Side-chain changes in a minibinder against CheW

The target is the bacterial chemotaxis protein CheW: MSDLHVVLKVADTEYVISAADVLHMESFAGATRVPGARSYVGGLVQIRGRVVPVVDLRVRFGLPSAEPTLDSRVIVVQRGGRTVGLLVDSAREVVNIAEGELRPPPEVMAEESAGFVRAVAKLGERLVMLVDVGRIIGEEQDHGI

The starting design is a 63-residue minibinder: MTFRERIIRGFRRRYPEFAGQIEAFLDELDIPEDDSEEVRRLLRAFARIALRLIRQAIRARRQ

Modelled complex:
């Protein structure tokens, strides 16, 4: 269903990504650091027999880092032939958000260098931000990971 | 004064150069005008998002 979204939390803010981009989710048990990786790549993890690069969304979003907890999750996403894990503070919910419920972000978000948010929506008493997986994992060809 | 008015006045005072954009953002979200606890929860979420966006914009200028 194209309107399904995975809800994730990074620090005190809730985000959503389209379920169409999500392969699966795993608990986080740590990552192996990769010398020379881009600064927002937190390392490699082995998931279901595959080695997958991990992006720490606190770091990617320019937020203070924090130690992972039992609630931490790796959301495995796929875009443009690439498979990447997103390390988030929690991810426990899947919701339906119709296209008509999405609102454009303000101009400060719309600048290409400013952020990863494509839209904002009300979810009952909550606000969630739809993020662009392609921008999070790098729209340009990376040097590897 | 409503919680909405308190939030907007805070942004106008502390971040006057962004206030117009943040007020337009609030209008786009179509949050009800009442002062119920449900609406206050939405406004708290809005304020957190707005502060994050402002901090990002300030960082972008310093690059």
């Amino acid at each position: 269903m194209s309107d399904l979204h995975v809800v994730l939390k990074v620090a005190d803010t809730e985000y959503v990504i389209s379920a169409a981009d999500v392969l699966h989710m795993e608990s986080f048990a740590g990552a192996t650091r990769v010398p020379g990786a881009r600064s927002y790549v937190g390392g490699l993890v082995q998931i279901r027999g595959r080695v997958v690069p991990v992006v720490d969304l606190r770091v990617r979003f320019g937020l203070p880092s924090a130690e992972p907890t039992l609630d931490s999750r790796v959301i495995v996403v796929q875009r443009g032939g690439r498979t990447v894990g997103l390390l988030v503070d929690s991810a426990r919910e899947v919701v339906n958000i119709a296209e008509g419920e999405l609102r454009p972000p303000p101009e400060v978000m719309a600048e290409e260098s400013a952020g990863f948010v494509r839209a904002v929506a009300k979810l009952g008493e909550r606000l969630v931000m739809l993020v662009d997986v392609g921008r999070i994992i790098g729209e340009e060809q990376d040097h590897g990971i | 004064m409503t919680f909405r008015e308190r939030i907007i006045r805070g942004f106008r005072r502390r971040y006057p150069e962004f206030a117009g954009q943040i007020e337009a953002f609030l209008d786009e979200l179509d949050i009800p005008e009442d002062d119920s606890e449900e609406v206050r929860r939405l406004l708290r979420a809005f304020a957190r998002i707005a502060l994050r966006l402002i901090r990002q914009a300030i960082r972008a200028r310093r690059q």

The site combines a nonpolar stretch of the target (P106, V108, M109) with the strand residues V120, L127 and M129, bordered by charged D12, R103, K122 and E125. The binder meets it with helices 2 and 3 and the loop between them. All structures and binding effects described here are computed predictions, plausible but unmeasured. Changes are always in the binder, and each variant is compared with the parent sequence, meaning the best design so far.

The first variant makes Q21→N, F25→R and E28→T in helix 2. Q21 hydrogen-bonds to the backbone of target V108, F25 rests on target P106 and V120, and E28 lies against target R103. The variant is predicted to bind worse. It has no reliable modelled placement, but a charge in place of a ring on nonpolar surface is a plausible cause.

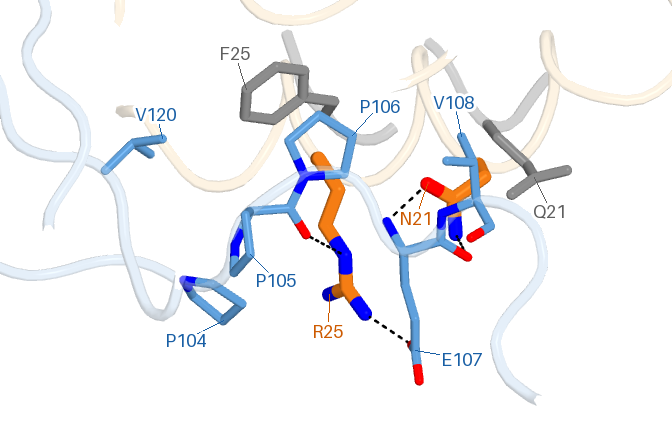
F25→R and Q21→N near target P106, V108 and V120, with old side chains gray, new ones orange and target residues blue. The close-ups each come from a single predicted structure, whose polar contacts are dashed; the text follows the consensus of the predictions, so the two can differ.

R52→Q, in helix 3, removes an arginine that forms a salt bridge with target D12, hydrogen-bonds to target T13 and Y15, and touches target L63. The calculation favors this change, and it enters the parent sequence. Q52 hydrogen-bonds to the backbone of target F61 and contacts target M129, while binder F18, Q21 and F46 gain contacts with target M109, P106 and L127, respectively. The shorter side chain may let the binder settle closer, outweighing the lost salt bridge.

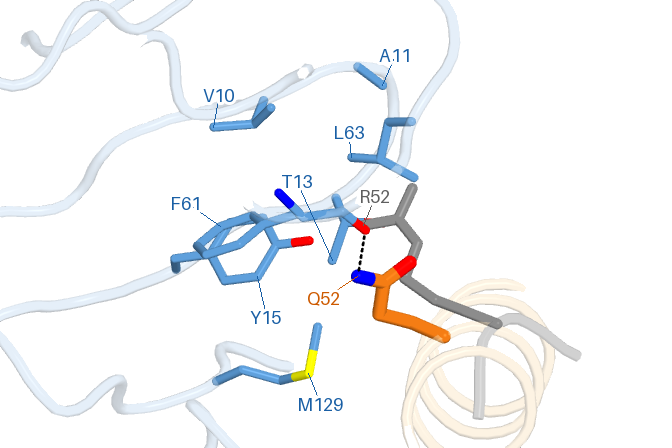
R52→Q among target T13, Y15, F61, L63 and M129.

F46→K replaces the helix 3 ring that now leans on target L127. The result is a far poorer predicted binder, with no dependable position on CheW. Lysine probably loses the nonpolar packing and puts a charge where water cannot easily reach it.

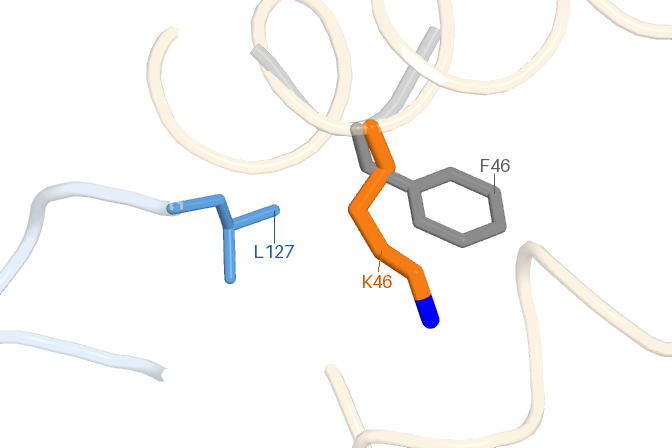
F46→K beside target L127.

Next come F18→Y in helix 2, D30→G in the loop and A45→S in helix 3. F18 touches target M109, the D30 backbone hydrogen-bonds to target K122, and A45 sits on target L127. The calculation disfavors the combination. These contacts all persist, although binder F25 loses target R103 and P104, and the contacts do not reveal which change is responsible.

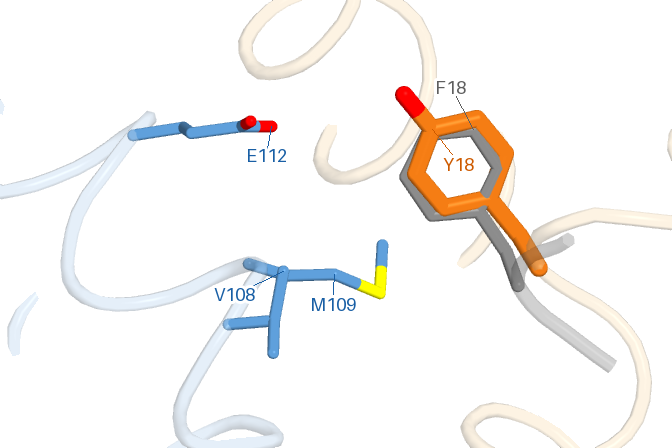
F18→Y near target V108, M109 and E112.

F18→M, E28→R and P32→A alter the ring on target M109, a residue whose backbone hydrogen-bonds to target R103, and a loop proline that grazes target K122. This variant is predicted to bind far worse. Its placement is uncertain, so the lost ring, the reversed charge and a looser loop all remain possible causes.

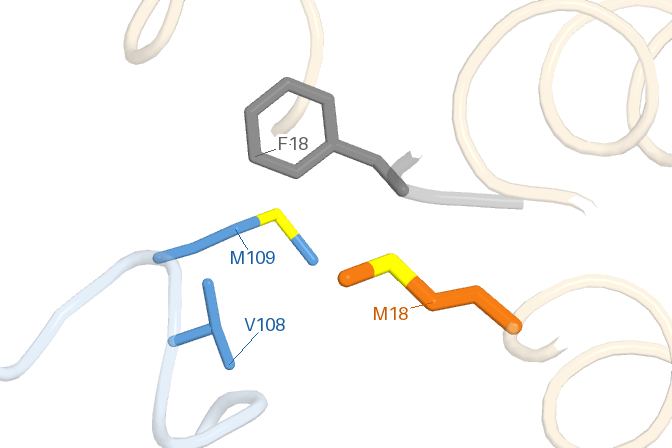
F18→M near target V108 and M109, with the variant laid onto the earlier design's pose.

Another variant combines F25→W, P32→I and L53→A. F25 spans target R103 through P106 and V120, P32 skims target K122, and L53 in helix 3 contacts target P105, M109 and V117. The calculation strongly disfavors it and gives no trustworthy complex. Tryptophan may crowd one well-packed position while alanine leaves a hollow at another.

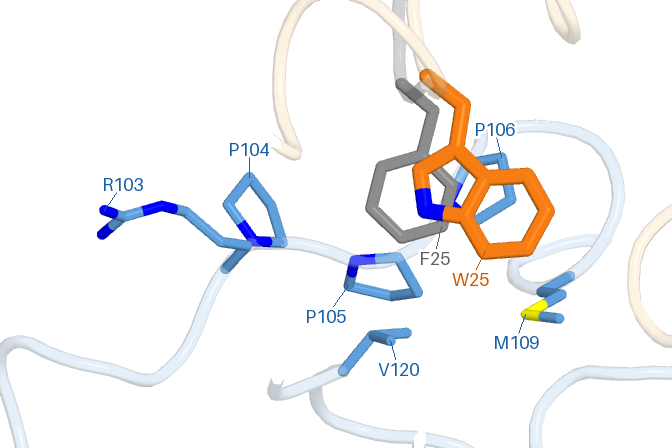
F25→W with target R103 through P106, M109 and V120.

E38→I, I49→M and R55→Q all lie in helix 3. E38 sits against the like charge of target E125, I49 covers target V120, L127 and M129, and R55 brushes target G62 and L63. Predicted binding is far worse, and no clear binding mode emerges. The longer methionine may fit the strands poorly, though its effect is not isolated.

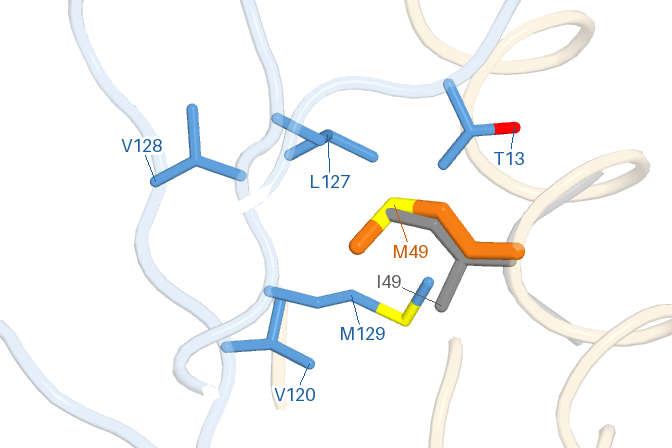
I49→M near target V120, L127 and M129.

Q21→P and D27→N in helix 2 come with Q56→L in helix 3. Q21 contacts target P106 and V108, D27 has no lasting partner, and Q56 only skirts target G115, F116 and V117. The variant is a far better predicted binder and becomes the parent sequence. P21 keeps the same partners, N27 remains free of the target, L56 nestles against target F61 and F116, and binder R59 gains a hydrogen bond to the backbone of target R60. Leucine covering aromatic surface is an attractive explanation, but the credit belongs to the set.

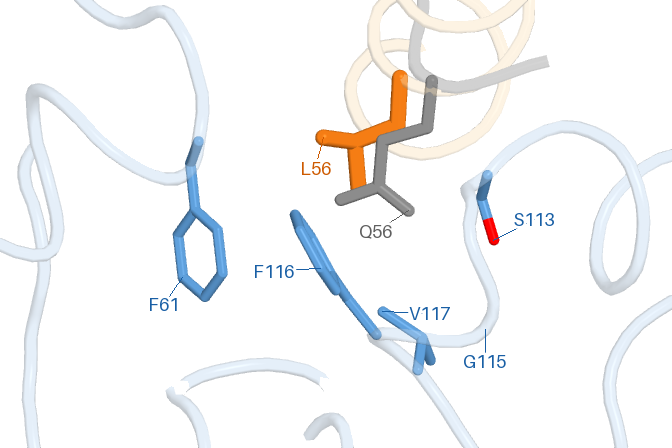
Q56→L beside target F61, F116 and V117.

E38→R, A45→S and I54→V change helix 3 residues that touch target E125, L127 and M109, respectively. Predicted binding is about the same, and the parent sequence stays. R38 removes the like-charge pairing and S45 hydrogen-bonds to the backbone of target L127, but V54 scarcely reaches target M109 and binder L29 loses target V120. Gains and losses may cancel.

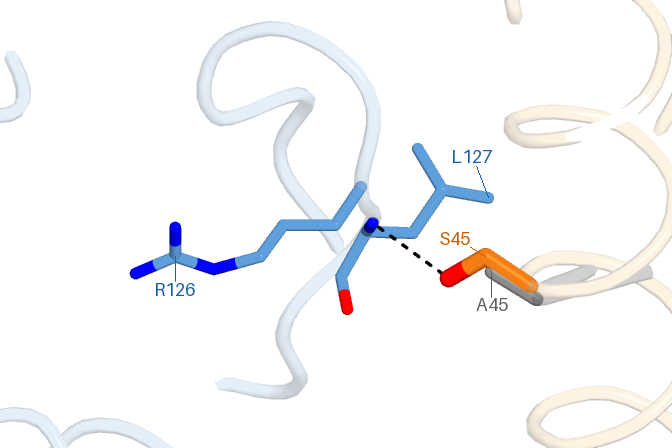
A45→S next to target R126 and L127.

L42→N, A45→F and Q52→W also fall in helix 3. L42 lies among target K122, E125, R126 and L127, A45 meets target L127, and Q52 meets target M129. The variant is strongly disfavored by the calculation and cannot be placed with confidence. Large rings may hold the helix off the strands, while asparagine gives up leucine's nonpolar bulk.

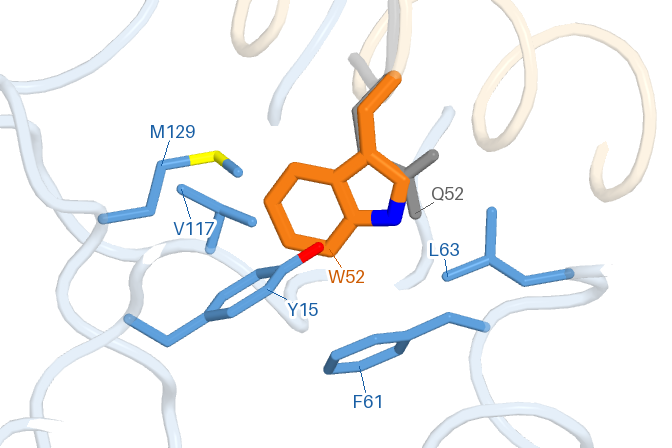
Q52→W near target Y15, F61 and M129, with the variant laid onto the earlier design's pose.

F18→Y now appears alone, adding a hydroxyl to the ring on target M109. The calculation is essentially indifferent, and the change is not kept. Y18 retains that contact and hydrogen-bonds to target E112, a bond that may only repay the cost of displacing water.

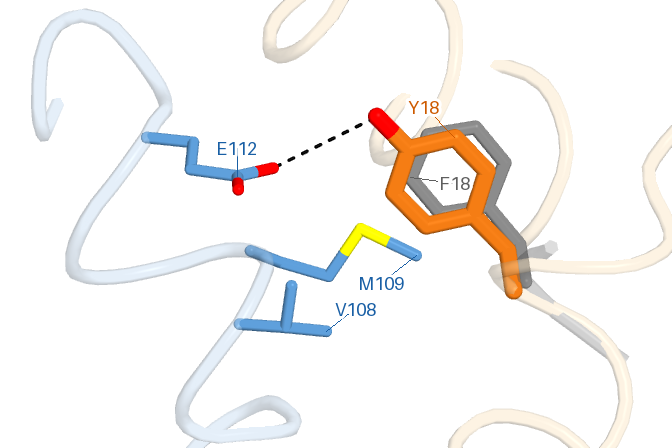
F18→Y with target V108, M109 and E112.

F18→Y is then joined by I31→P in the loop and A50→V in helix 3. F18 rests on target M109, I31 lightly touches target L127, and A50 has no consistent target contact. This is a far poorer predicted binder. Y18 again bonds to target E112, but despite some gains elsewhere, binder P21 loses target P106 and binder F25 loses target R103 and P104. Since tyrosine alone is neutral, the likely cause involves proline constraining the loop or valine crowding its neighbors.

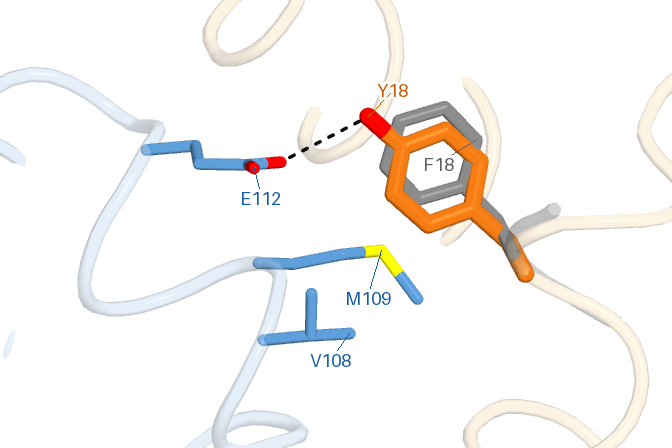
F18→Y in this combination, near target V108, M109 and E112.

L42→K changes only the leucine lodged among target K122, E125, R126 and L127. It is predicted to bind far worse. Of those partners, K42 keeps just E125. Despite its charged surroundings, this position appears to need a nonpolar group against target L127 and the hydrocarbon stems of the nearby side chains.

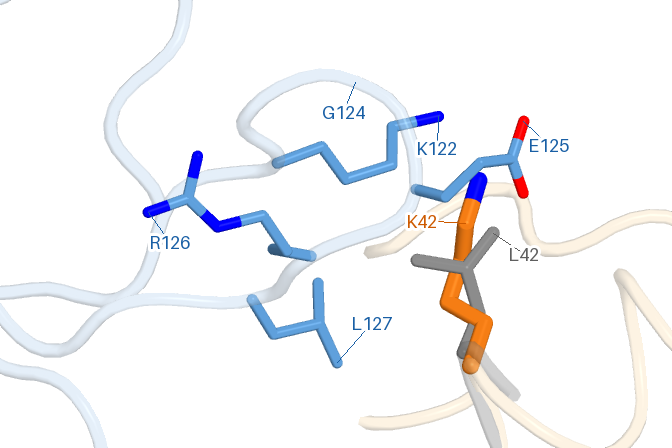
L42→K with target K122, E125, R126 and L127.

F18→V, F25→Y and R41→Y alter the ring on target M109, the ring spanning target R103 through P106 and V120, and a helix 3 salt bridge to target E125. The calculation disfavors the variant. Y25 keeps its packing and adds hydrogen bonds to the backbone of target R103 and V120, but V18 and Y41 hardly reach their partners. Those losses probably outweigh the new bonds.

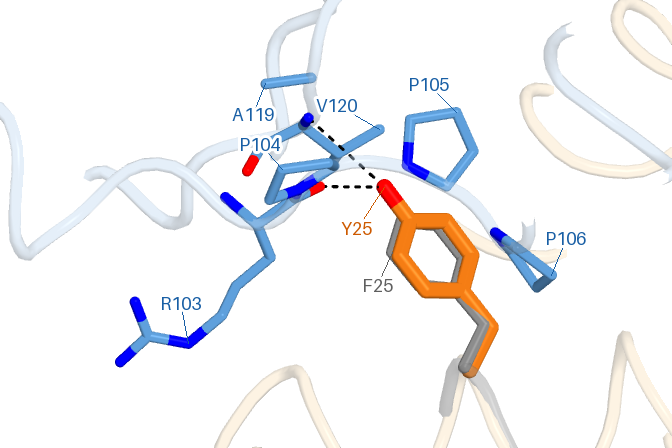
F25→Y beside target R103 through P106 and V120.

E28→S, E38→P and I49→V come together. The E28 backbone hydrogen-bonds to target R103, E38 faces the like-charged target E125, and I49 covers target V120, L127 and M129. The variant is predicted to bind better and becomes the parent sequence. S28 only grazes target R103, P38 contacts target E125, and V49 retains target L127 and M129. Binder L29 gains target L127 and a backbone hydrogen bond to target K122, while binder P21 and F25 shed some contacts. Relief of charge repulsion and a slight reseating on the strands may both contribute.

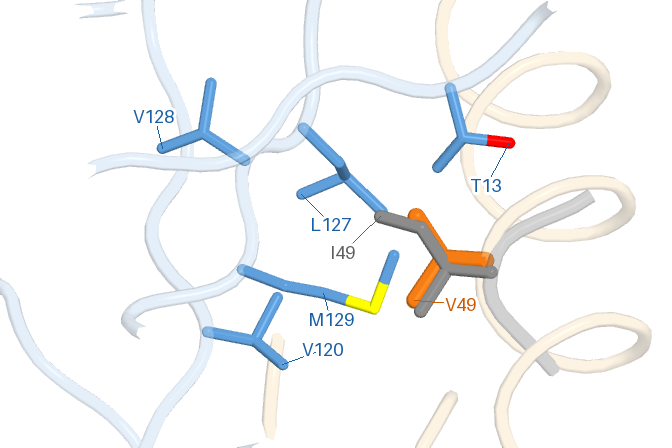
I49→V near target V120, L127 and M129.

R48→F, Q52→E and R55→W run along helix 3. R48 hydrogen-bonds to the backbone of target D12, Q52 bonds to target Y15 and touches target M129, and R55 brushes target L63. The outcome is a poorer predicted binder. It adopts a different pose, with F48 on target M25 and A91 through V94, W55 on target V22, H24 and M25, and E52 without a steady partner. Lost polar anchors and new exposed rings may together draw it elsewhere.

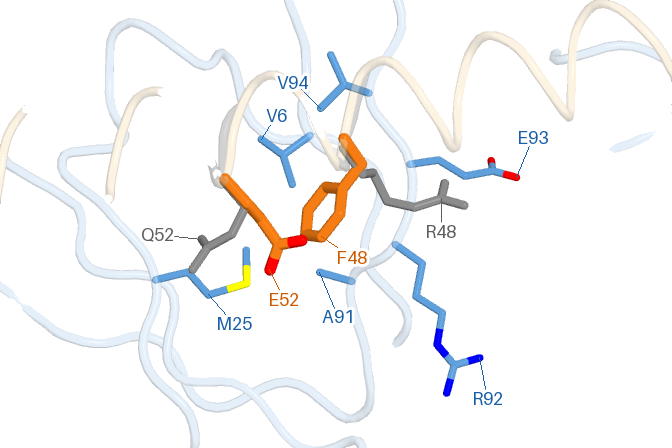
R48→F and Q52→E near target M25 and A91 through V94, with the old binder laid onto the new pose.

L29→N replaces a helix 2 leucine that contacts target R103 and L127 and hydrogen-bonds through its backbone to target K122. The calculation strongly disfavors it. N29 holds no stable contact, and binder R48 loses its bond to target D12. The two side chains are similar in size, so leucine's nonpolar character is probably what matters.

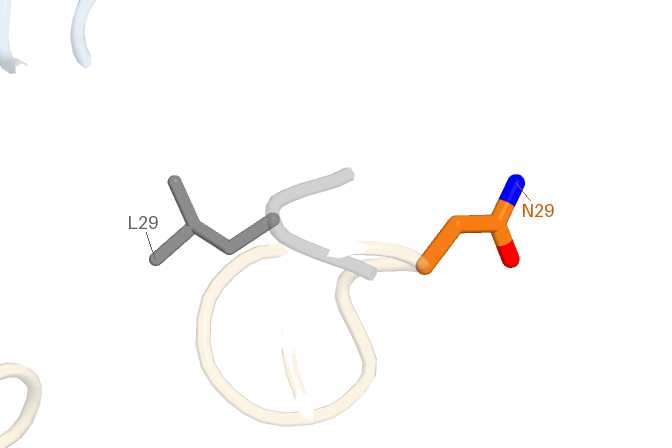
L29→N, with the old binder laid onto the new pose and no target residue near enough to draw.

S28→F, P38→H and L42→V alter a light touch on target R103, a contact with target E125, and the leucine among target K122 and E125 through L127. Predicted binding is worse. F28 lies on target R103 and P104 and H38 hydrogen-bonds to target E125, but V42 keeps only target E125, and binder L29 loses target K122 and L127. Valine may be too short to fill leucine's place.

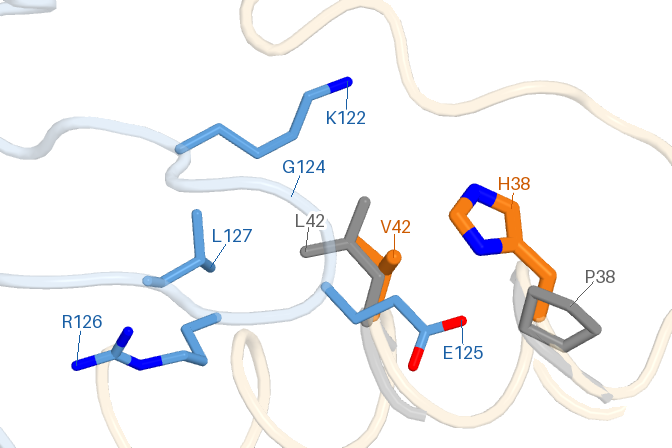
L42→V and P38→H near target K122, E125, R126 and L127.

The best design overall carries Q21→P, D27→N, E28→S, E38→P, I49→V, R52→Q and Q56→L. It is predicted to bind far better than the start, and its interface is modelled with confidence. Its sequence is: MTFRERIIRGFRRRYPEFAGPIEAFLNSLDIPEDDSEPVRRLLRAFARVALQLIRLAIRARRQ

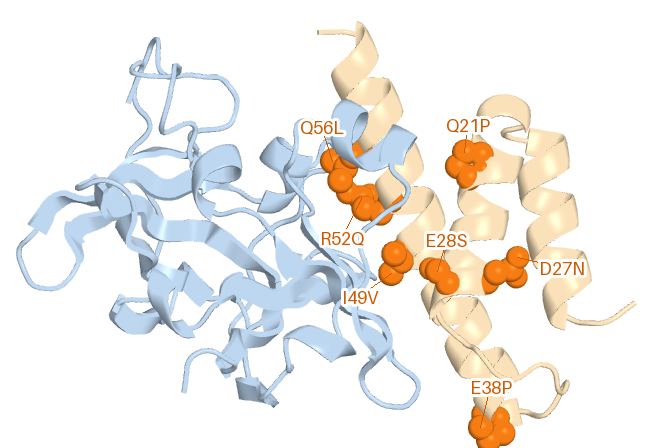
The whole final complex, with the target pale blue, the binder pale orange and side chains that differ from the start as orange spheres.

Against CheW, the predictions favor a nonpolar core around target L127. Binder L29, L42 and F46 have the clearest support, since a lone polar or charged replacement at each is strongly disfavored. The modelled core extends through F25 on target P106 and V120, V49 and L53 on target M129, and L56 on target F61, although the evidence for these comes from combined changes. Binder position 18, on target M109, accepts phenylalanine or tyrosine.

At the rim, the predictions favor glutamine over arginine at binder position 52. More tentatively, they favor R41 paired with target E125, R48 on the backbone of target D12, a small side chain at 45, and proline at 21 and 38 alongside their companion changes. They argue against polar groups in place of the core leucines and rings, against shortening L42, and against sets of changes that put large rings at 45, 48 or 52. An added hydrogen bond is no assurance of better predicted binding, especially when packing is lost elsewhere.